# Fitting a minibinder to an aromatic patch ringed by charge

A binder at this site has to cover a cluster of phenylalanines while accommodating the charged side chains around it. Burying aromatic surface is generally favorable, but taking water away from a charge without supplying a partner is costly. The target is a CENP-V/GFA domain-containing protein from Alphaproteobacteria, and the binder is a helical protein of 93 residues.

Target sequence: MNRTGNCLCGQVTFTAEALPRLQACHCSMCRKWVGGPFMAVPCTNAKFEGPVQRYASSEGFERGFCSVCGSSIFFHPIDSDLHGIPIGLFDDPSGLPFKAEFFIDQKPDCYAFADETRKMTGEEFDKKFRNG

Starting binder: SGGMYGFPDLLNGDSPEERKVGRRLIADALQRFVDLGRAAPRLGLSKKERASVRRRAKLFLALLLQYAETDHERYVAREAIKYIPKSEAADAQ

Predicted starting complex, target first:
Amino acid sequence: MNRTGNCLCGQVTFTAEALPRLQACHCSMCRKWVGGPFMAVPCTNAKFEGPVQRYASSEGFERGFCSVCGSSIFFHPIDSDLHGIPIGLFDDPSGLPFKAEFFIDQKPDCYAFADETRKMTGEEFDKKFRNG
Amino acid sequence: SGGMYGFPDLLNGDSPEERKVGRRLIADALQRFVDLGRAAPRLGLSKKERASVRRRAKLFLALLLQYAETDHERYVAREAIKYIPKSEAADAQ
């Protein structure tokens, strides 16, 4: 489904085709970047307009943010059309059920989500999908 | 550590749309690393860089072999085997 949204100041806007899921990453990199778990929707065919600045956060991946207000805009595997877009940027976030939590072993113990999700540790994730 | 955030888990998504996108992403990644491996001598990649490229190709081949559902996805896997030693591809399973 085609979705739209914008950053805090409104200067970065996007359109994208959202997959029907919300996911959260608890890794230390994501927590430093957004001040909590990175709660994002995987989107295809995303188009961004406005003052997006990019930061190469690890080999083959970048994070985009608004250069005016600092809003996190996307996490992006370079050379793919997949973008993880923060759920808070969406004009209408309905129909995006919260399904998965990654790096649950790195989640601080001071909070938890009530939803039933598929939970994965960093080790489980690395063994299954990454050889790092 | 968040570099592979979330997108391979699409292979285990509840909807066919999620799983299809996941398969496309691993097929595209496999193609990219096979192409880079073919070009490695011309590009002057070091021994360490060539080993990294092969390791990543092997990983994505193993995932694609495990999850492929379409003739195109299987074709991508078959072409990749030509450029990745068969024993290394089998070890990735």

Every structure and outcome described here is computed rather than measured.

In the starting model, binder helix 1 lies against target F61, F75, F102 and F125. Helix 2 runs past target L19, R21 and L82, and helix 3 covers target F129. Each step is compared with the baseline, the best design up to that point, and its changes are kept only if it ranks higher.

## Helix 1 and the turn into helix 2

Step 1, Y5A+G6P+N12E, gives a better predicted binder and becomes the baseline. Binder Y5 lay against target Q23, F38, A40 and F75, whereas the much smaller A5 meets F61. Binder P6 rests on target F102, which the glycine only grazed, and E12 forms a salt bridge with target K128. Reduced bulk, a stiffer backbone and the new charge pair could each help, but their effects cannot be separated.

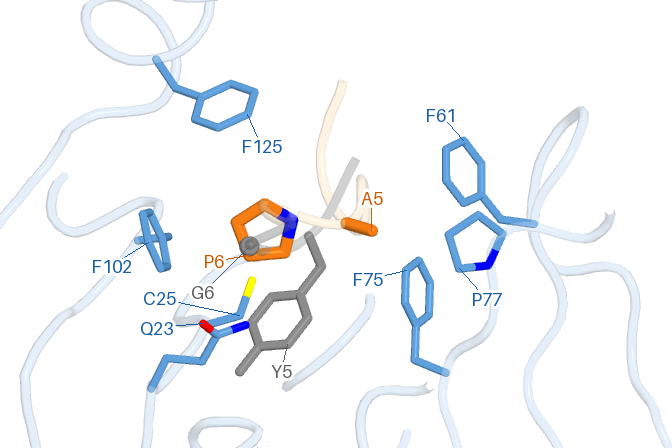
Y5A+G6P near target Q23, F61, F75 and F102, with old side chains in gray, new ones in orange and target residues in blue. Each close-up shows one of several predicted models, with close polar atoms joined by dashes; only those that persist from model to model count as bonds in the text.

In step 2, G13W, predicted affinity falls. The loop glycine had only a glancing contact with target R21. Tryptophan reaches target R118, but the binder shifts, and its A5 loses target F61 while F7 loses target P42 and G84. The loop may need glycine's flexibility or small size, and G13 stays.

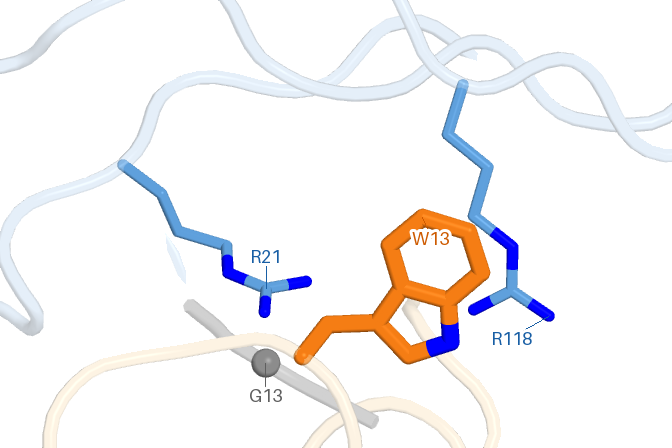
G13W with target R21 and R118.

Step 3, E18D+R24K+R78K, is predicted to be strongly deleterious. In the baseline, E18 and R24 on helix 2 form salt bridges with target R21 and D81 respectively, while R78 on helix 4 has no lasting target contact. The variant cannot be placed reliably on the target, so contacts offer no explanation. Preserving every charge is not enough to preserve the modelled complex.

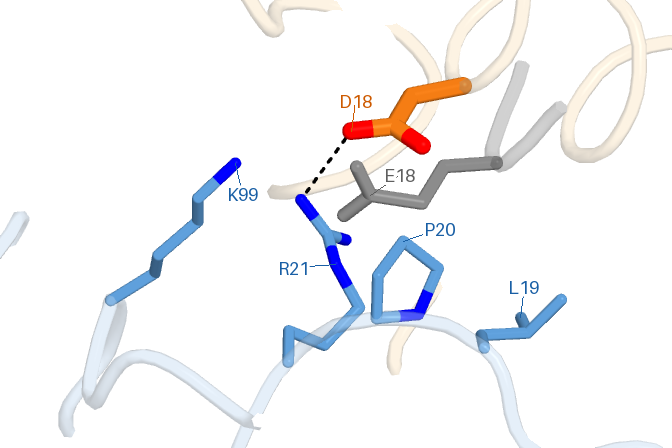
The site of E18D, near target L19, P20, R21 and K99.

## Helix 1 against the target helix

With step 4, P8V, predicted affinity rises sharply, and the change is carried forward. Binder P8 touched target F125 and F129, whereas V8 nestles among M120, F125 and K128. The binder resettles, bringing its M4 onto target F129 and moving A5 from target F61 to F102 and F125. Valine offers a branched nonpolar surface and restores the backbone NH that proline lacks, so both packing and helix geometry may benefit.

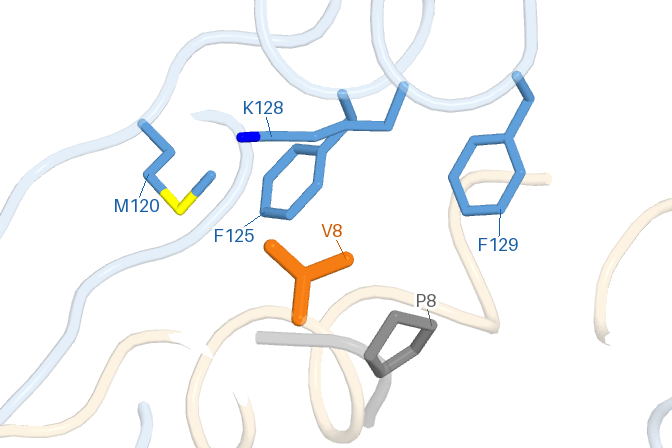
P8V among target M120, F125, K128 and F129.

Step 5, M4I+R32Q+R55H, yields a much poorer predicted binder. Binder I4 keeps target F61 but trades F129 for P77 and F125, and in the shifted complex V8 leaves target M120. On helix 3, H55 loses the salt bridge that arginine made with target E59. Binder Q32 still hydrogen-bonds to the backbone of target D79, so the other changes are the likelier causes.

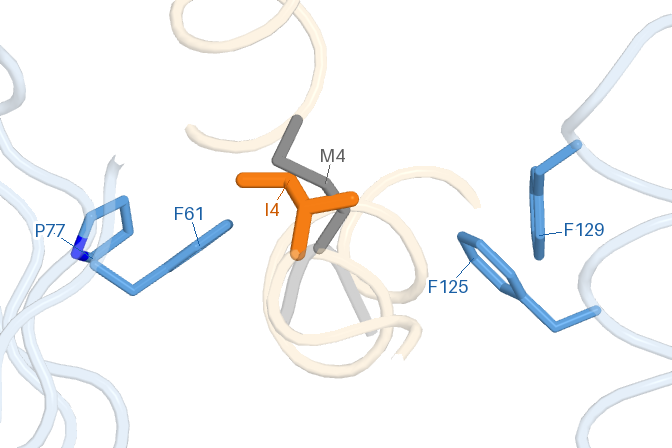
M4I with target F61, P77, F125 and F129.

## The loop beside target K99

Step 6, D14Q, is predicted to be neutral, and the baseline keeps D14. Glutamine gives up the salt bridge with target K99 and finds no consistent partner. The bridge seems to contribute little, as is common where water competes for charged groups.

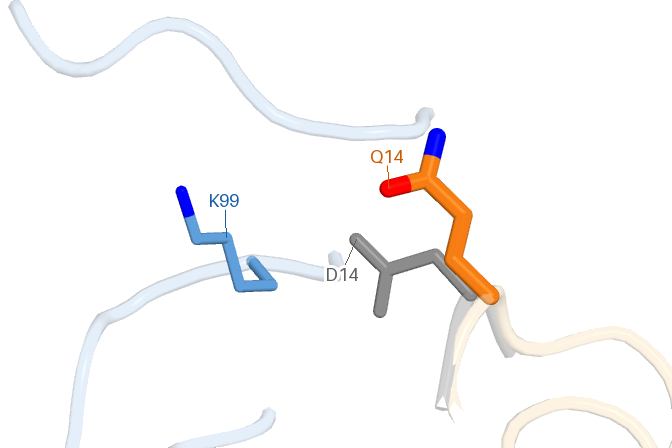
D14Q beside target K99.

Step 7 makes D14Y, and predicted affinity falls steeply. No dependable bound arrangement emerges. Since glutamine also removes the bridge to target K99 at no apparent cost, the trouble probably lies in tyrosine's bulk or its effect on the loop's shape.

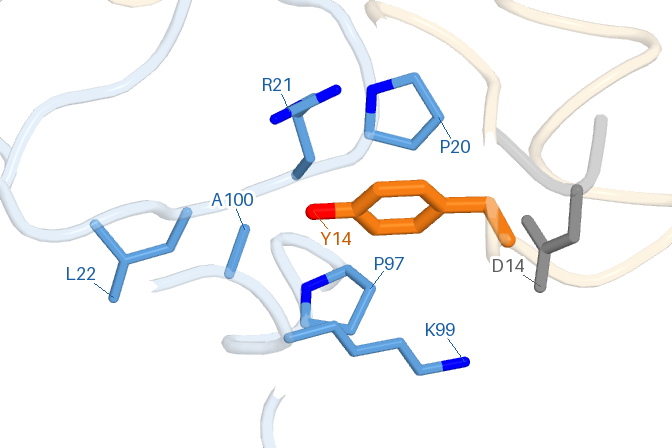
The site of D14Y, near target P20, R21, K99 and A100.

## The aromatic patch and its border

Step 8, A5L+E18N+A62D, produces a far poorer predicted binder. In the baseline, binder A5 fits against target F102 and F125, E18 pairs with target R21, and A62 touches target F129. The variant's placement is too uncertain to read contacts from. Leucine could crowd a tight space, asparagine removes a charge pair, and aspartate would put a negative charge against a nonpolar ring.

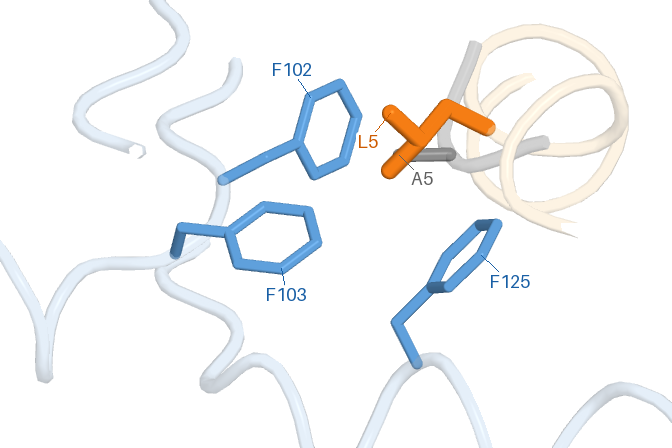
The site of A5L, near target F102, F103 and F125.

The modelled interface deteriorates markedly in step 9, P6D+E12L+S52N. Binder D6 exchanges proline's contact with target F102 for a hydrogen bond to Q23. Binder L12 lies against target K128 and F129 but cannot replace glutamate's salt bridges to R118 and K128, and binder V8 loses target M120. Because N52 retains the hydrogen bond to target E59, suspicion falls mainly on the helix 1 changes.

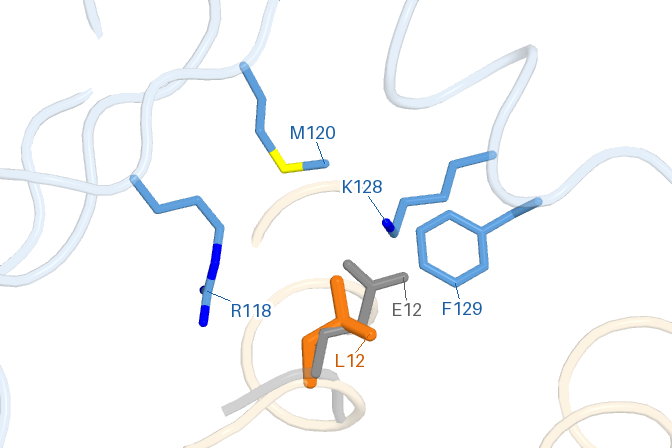
E12L with target R118, M120, K128 and F129.

For step 10, F33Y+L59Y+L63Y, the fall in predicted affinity is large. Binder Y33 loses phenylalanine's contact with target D79. Both leucines leaned on target F129; Y59 still does, but Y63 only skims it. The binder moves, separating M4, P6 and V8 from target F129, F102 and M120 respectively. The larger, more polar side chains may keep the helices from seating together.

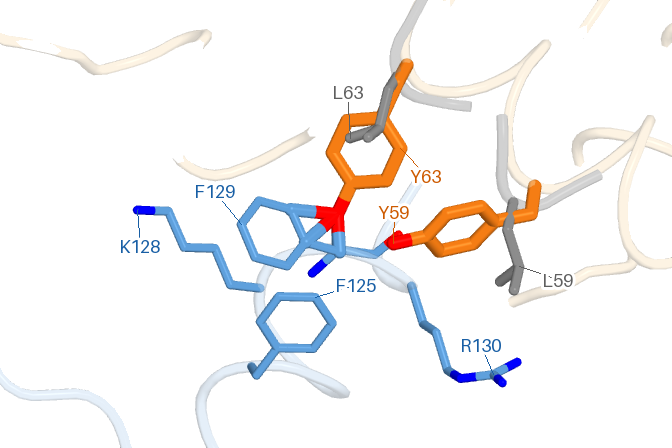
L59Y+L63Y near target F125, K128 and F129, with the old binder superimposed on the new pose.

Step 11, S1G+V8A+V21A, is predicted to be highly deleterious. Binder position 1 makes only marginal contact before and after, and A21 keeps target L19. Binder A8 touches target F125 and F129 but no longer reaches M120 or K128, and the binder shifts. Shortening V8 is a plausible cause in light of step 4, though it is not isolated here.

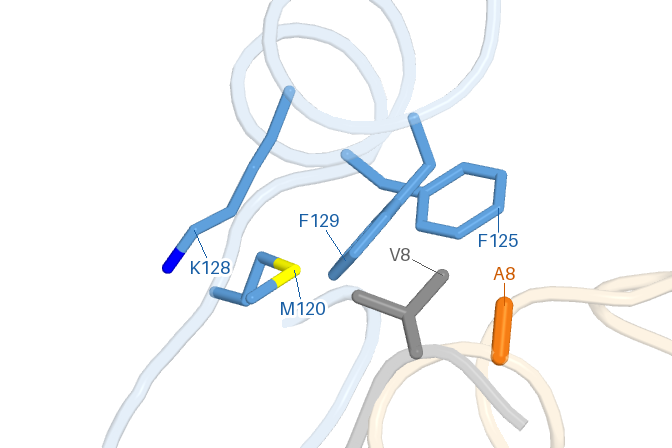
V8A among target M120, F125, K128 and F129.

Step 12, V8A+E12D+R55K, also gives a much poorer predicted binder, leaving the step 4 design as the baseline. Binder A8 again misses target M120. The shorter D12 keeps the salt bridge to target K128 but loses R118, and binder K55 makes no stable contact with target E59. Binder D9 also loses its hydrogen bond to target Q23. Any of these losses may contribute.

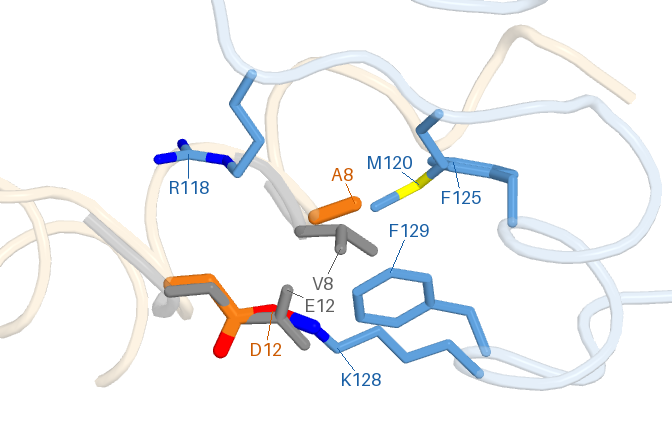
V8A+E12D with target R118, M120, F125 and K128.

## The starts of helices 1 and 2

The modelled interface improves in step 13, G2V+E18I+F33L, and this design becomes the baseline. Binder V2 settles against target F103, which glycine hardly reached. Binder I18 gives up the salt bridge to target R21 but lies along L19, P20 and R21, while binder D14 picks up a bridge to that arginine. Binder L33 keeps the contact with target D79. Added nonpolar contact may explain the gain, though no single change can be credited.

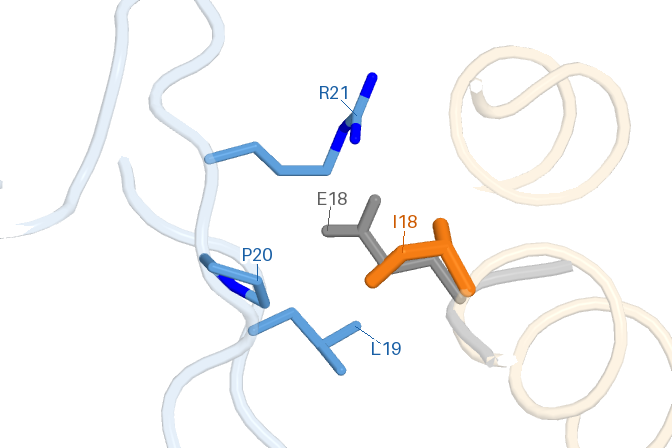
E18I beside target L19, P20 and R21.

Step 14, V2Y, leaves predicted affinity about the same, so V2 stays. Tyrosine trades target F103 for C25, F38, F75 and F102. The broader contact brings no advantage, perhaps because accommodating a large ring with a polar tip offsets it.

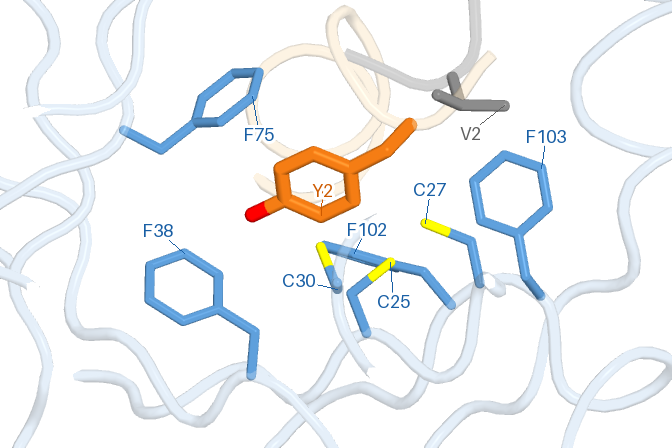
V2Y with target C25, F38, F75, F102 and F103.

## The target loops around E59 and D79

Step 15, R55K, is predicted to be neutral and is not adopted. Lysine maintains the salt bridge with target E59, although neighboring binder R56 loses touch with that residue. This suggests that R55K was not the main problem in step 12, with the caveat that the baseline differs.

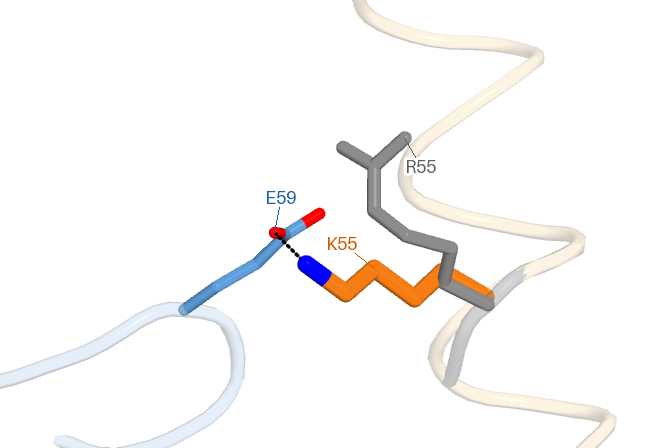
R55K beside target E59.

Predicted affinity falls with step 16, A29N+L33K+S52K. Binder N29 keeps target S80 but loses D79, and binder K33 only brushes target I78 and D79. Binder K52 touches target E59 without serine's hydrogen bond. Neither lysine forms a salt bridge, which suggests that close fit matters more here than extra positive charge near acidic residues.

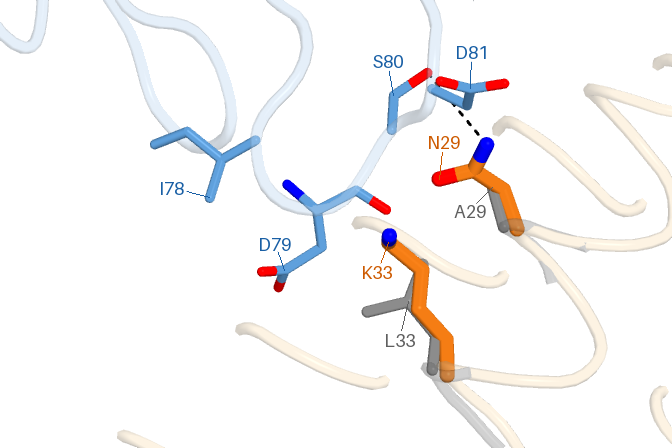
A29N+L33K along target I78, D79, S80 and D81.

In step 17, A5M+F7W+R56M, the modelled interface deteriorates severely. Binder M5 keeps target F125 but exchanges F102 for F61, and binder W7 holds target P77 and L82 while losing S80. Binder M56 lies against target G60 and F61, without arginine's salt bridge to D79. Crowding on helix 1 and the lost charge pair are both possible causes.

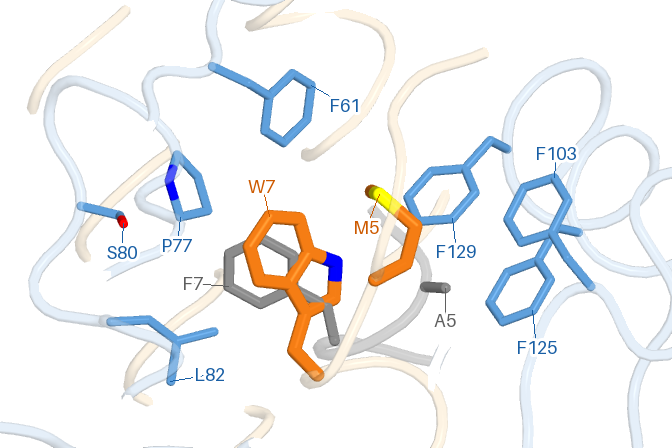
A5M+F7W with target F61, P77, S80, L82 and F125.

## The whole interface

The best design comes from step 13. It carries G2V+Y5A+G6P+P8V+N12E+E18I+F33L and is a far better predicted binder than the start, with a confidently modelled interface.

Final binder: SVGMAPFVDLLEGDSPEIRKVGRRLIADALQRLVDLGRAAPRLGLSKKERASVRRRAKLFLALLLQYAETDHERYVAREAIKYIPKSEAADAQ

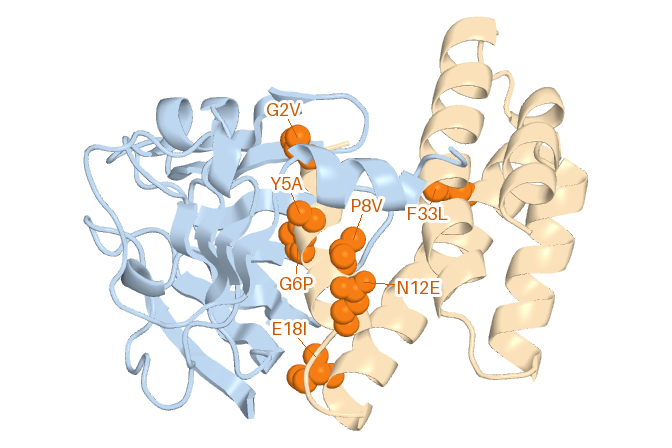
The final complex, with the target in pale blue, the binder in pale orange and side chains that differ from the start as orange spheres.

The predictions favor a closely fitted nonpolar face on binder helix 1. The clearest evidence is for V8 against target M120, F125 and K128. Around it, binder M4, the small A5 and P6 cover the target's phenylalanines, and F7 sits by target P77 and L82, while position 2 accepts valine or tyrosine. Aliphatic side chains extend this surface, with binder I18 and V21 at target L19, A29 and L33 along target D79, and L59, A62 and L63 around target F129.

At the rim, the favored design pairs binder D9 with target R21, E12 with target R118 and K128, and R56 with target D79. Binder position 55 can meet target E59 with arginine or lysine, and position 14 tolerates glutamine in place of aspartate.

The predictions argue against large aromatic residues at binder loop positions 13 and 14. On the less direct evidence of combined changes, they also disfavor shrinking V8, enlarging A5, shortening or neutralizing E12, and placing tyrosine or aspartate against target F129. Overall, they favor side chains sized to the aromatic patch, bordered by charges that can reach their partners.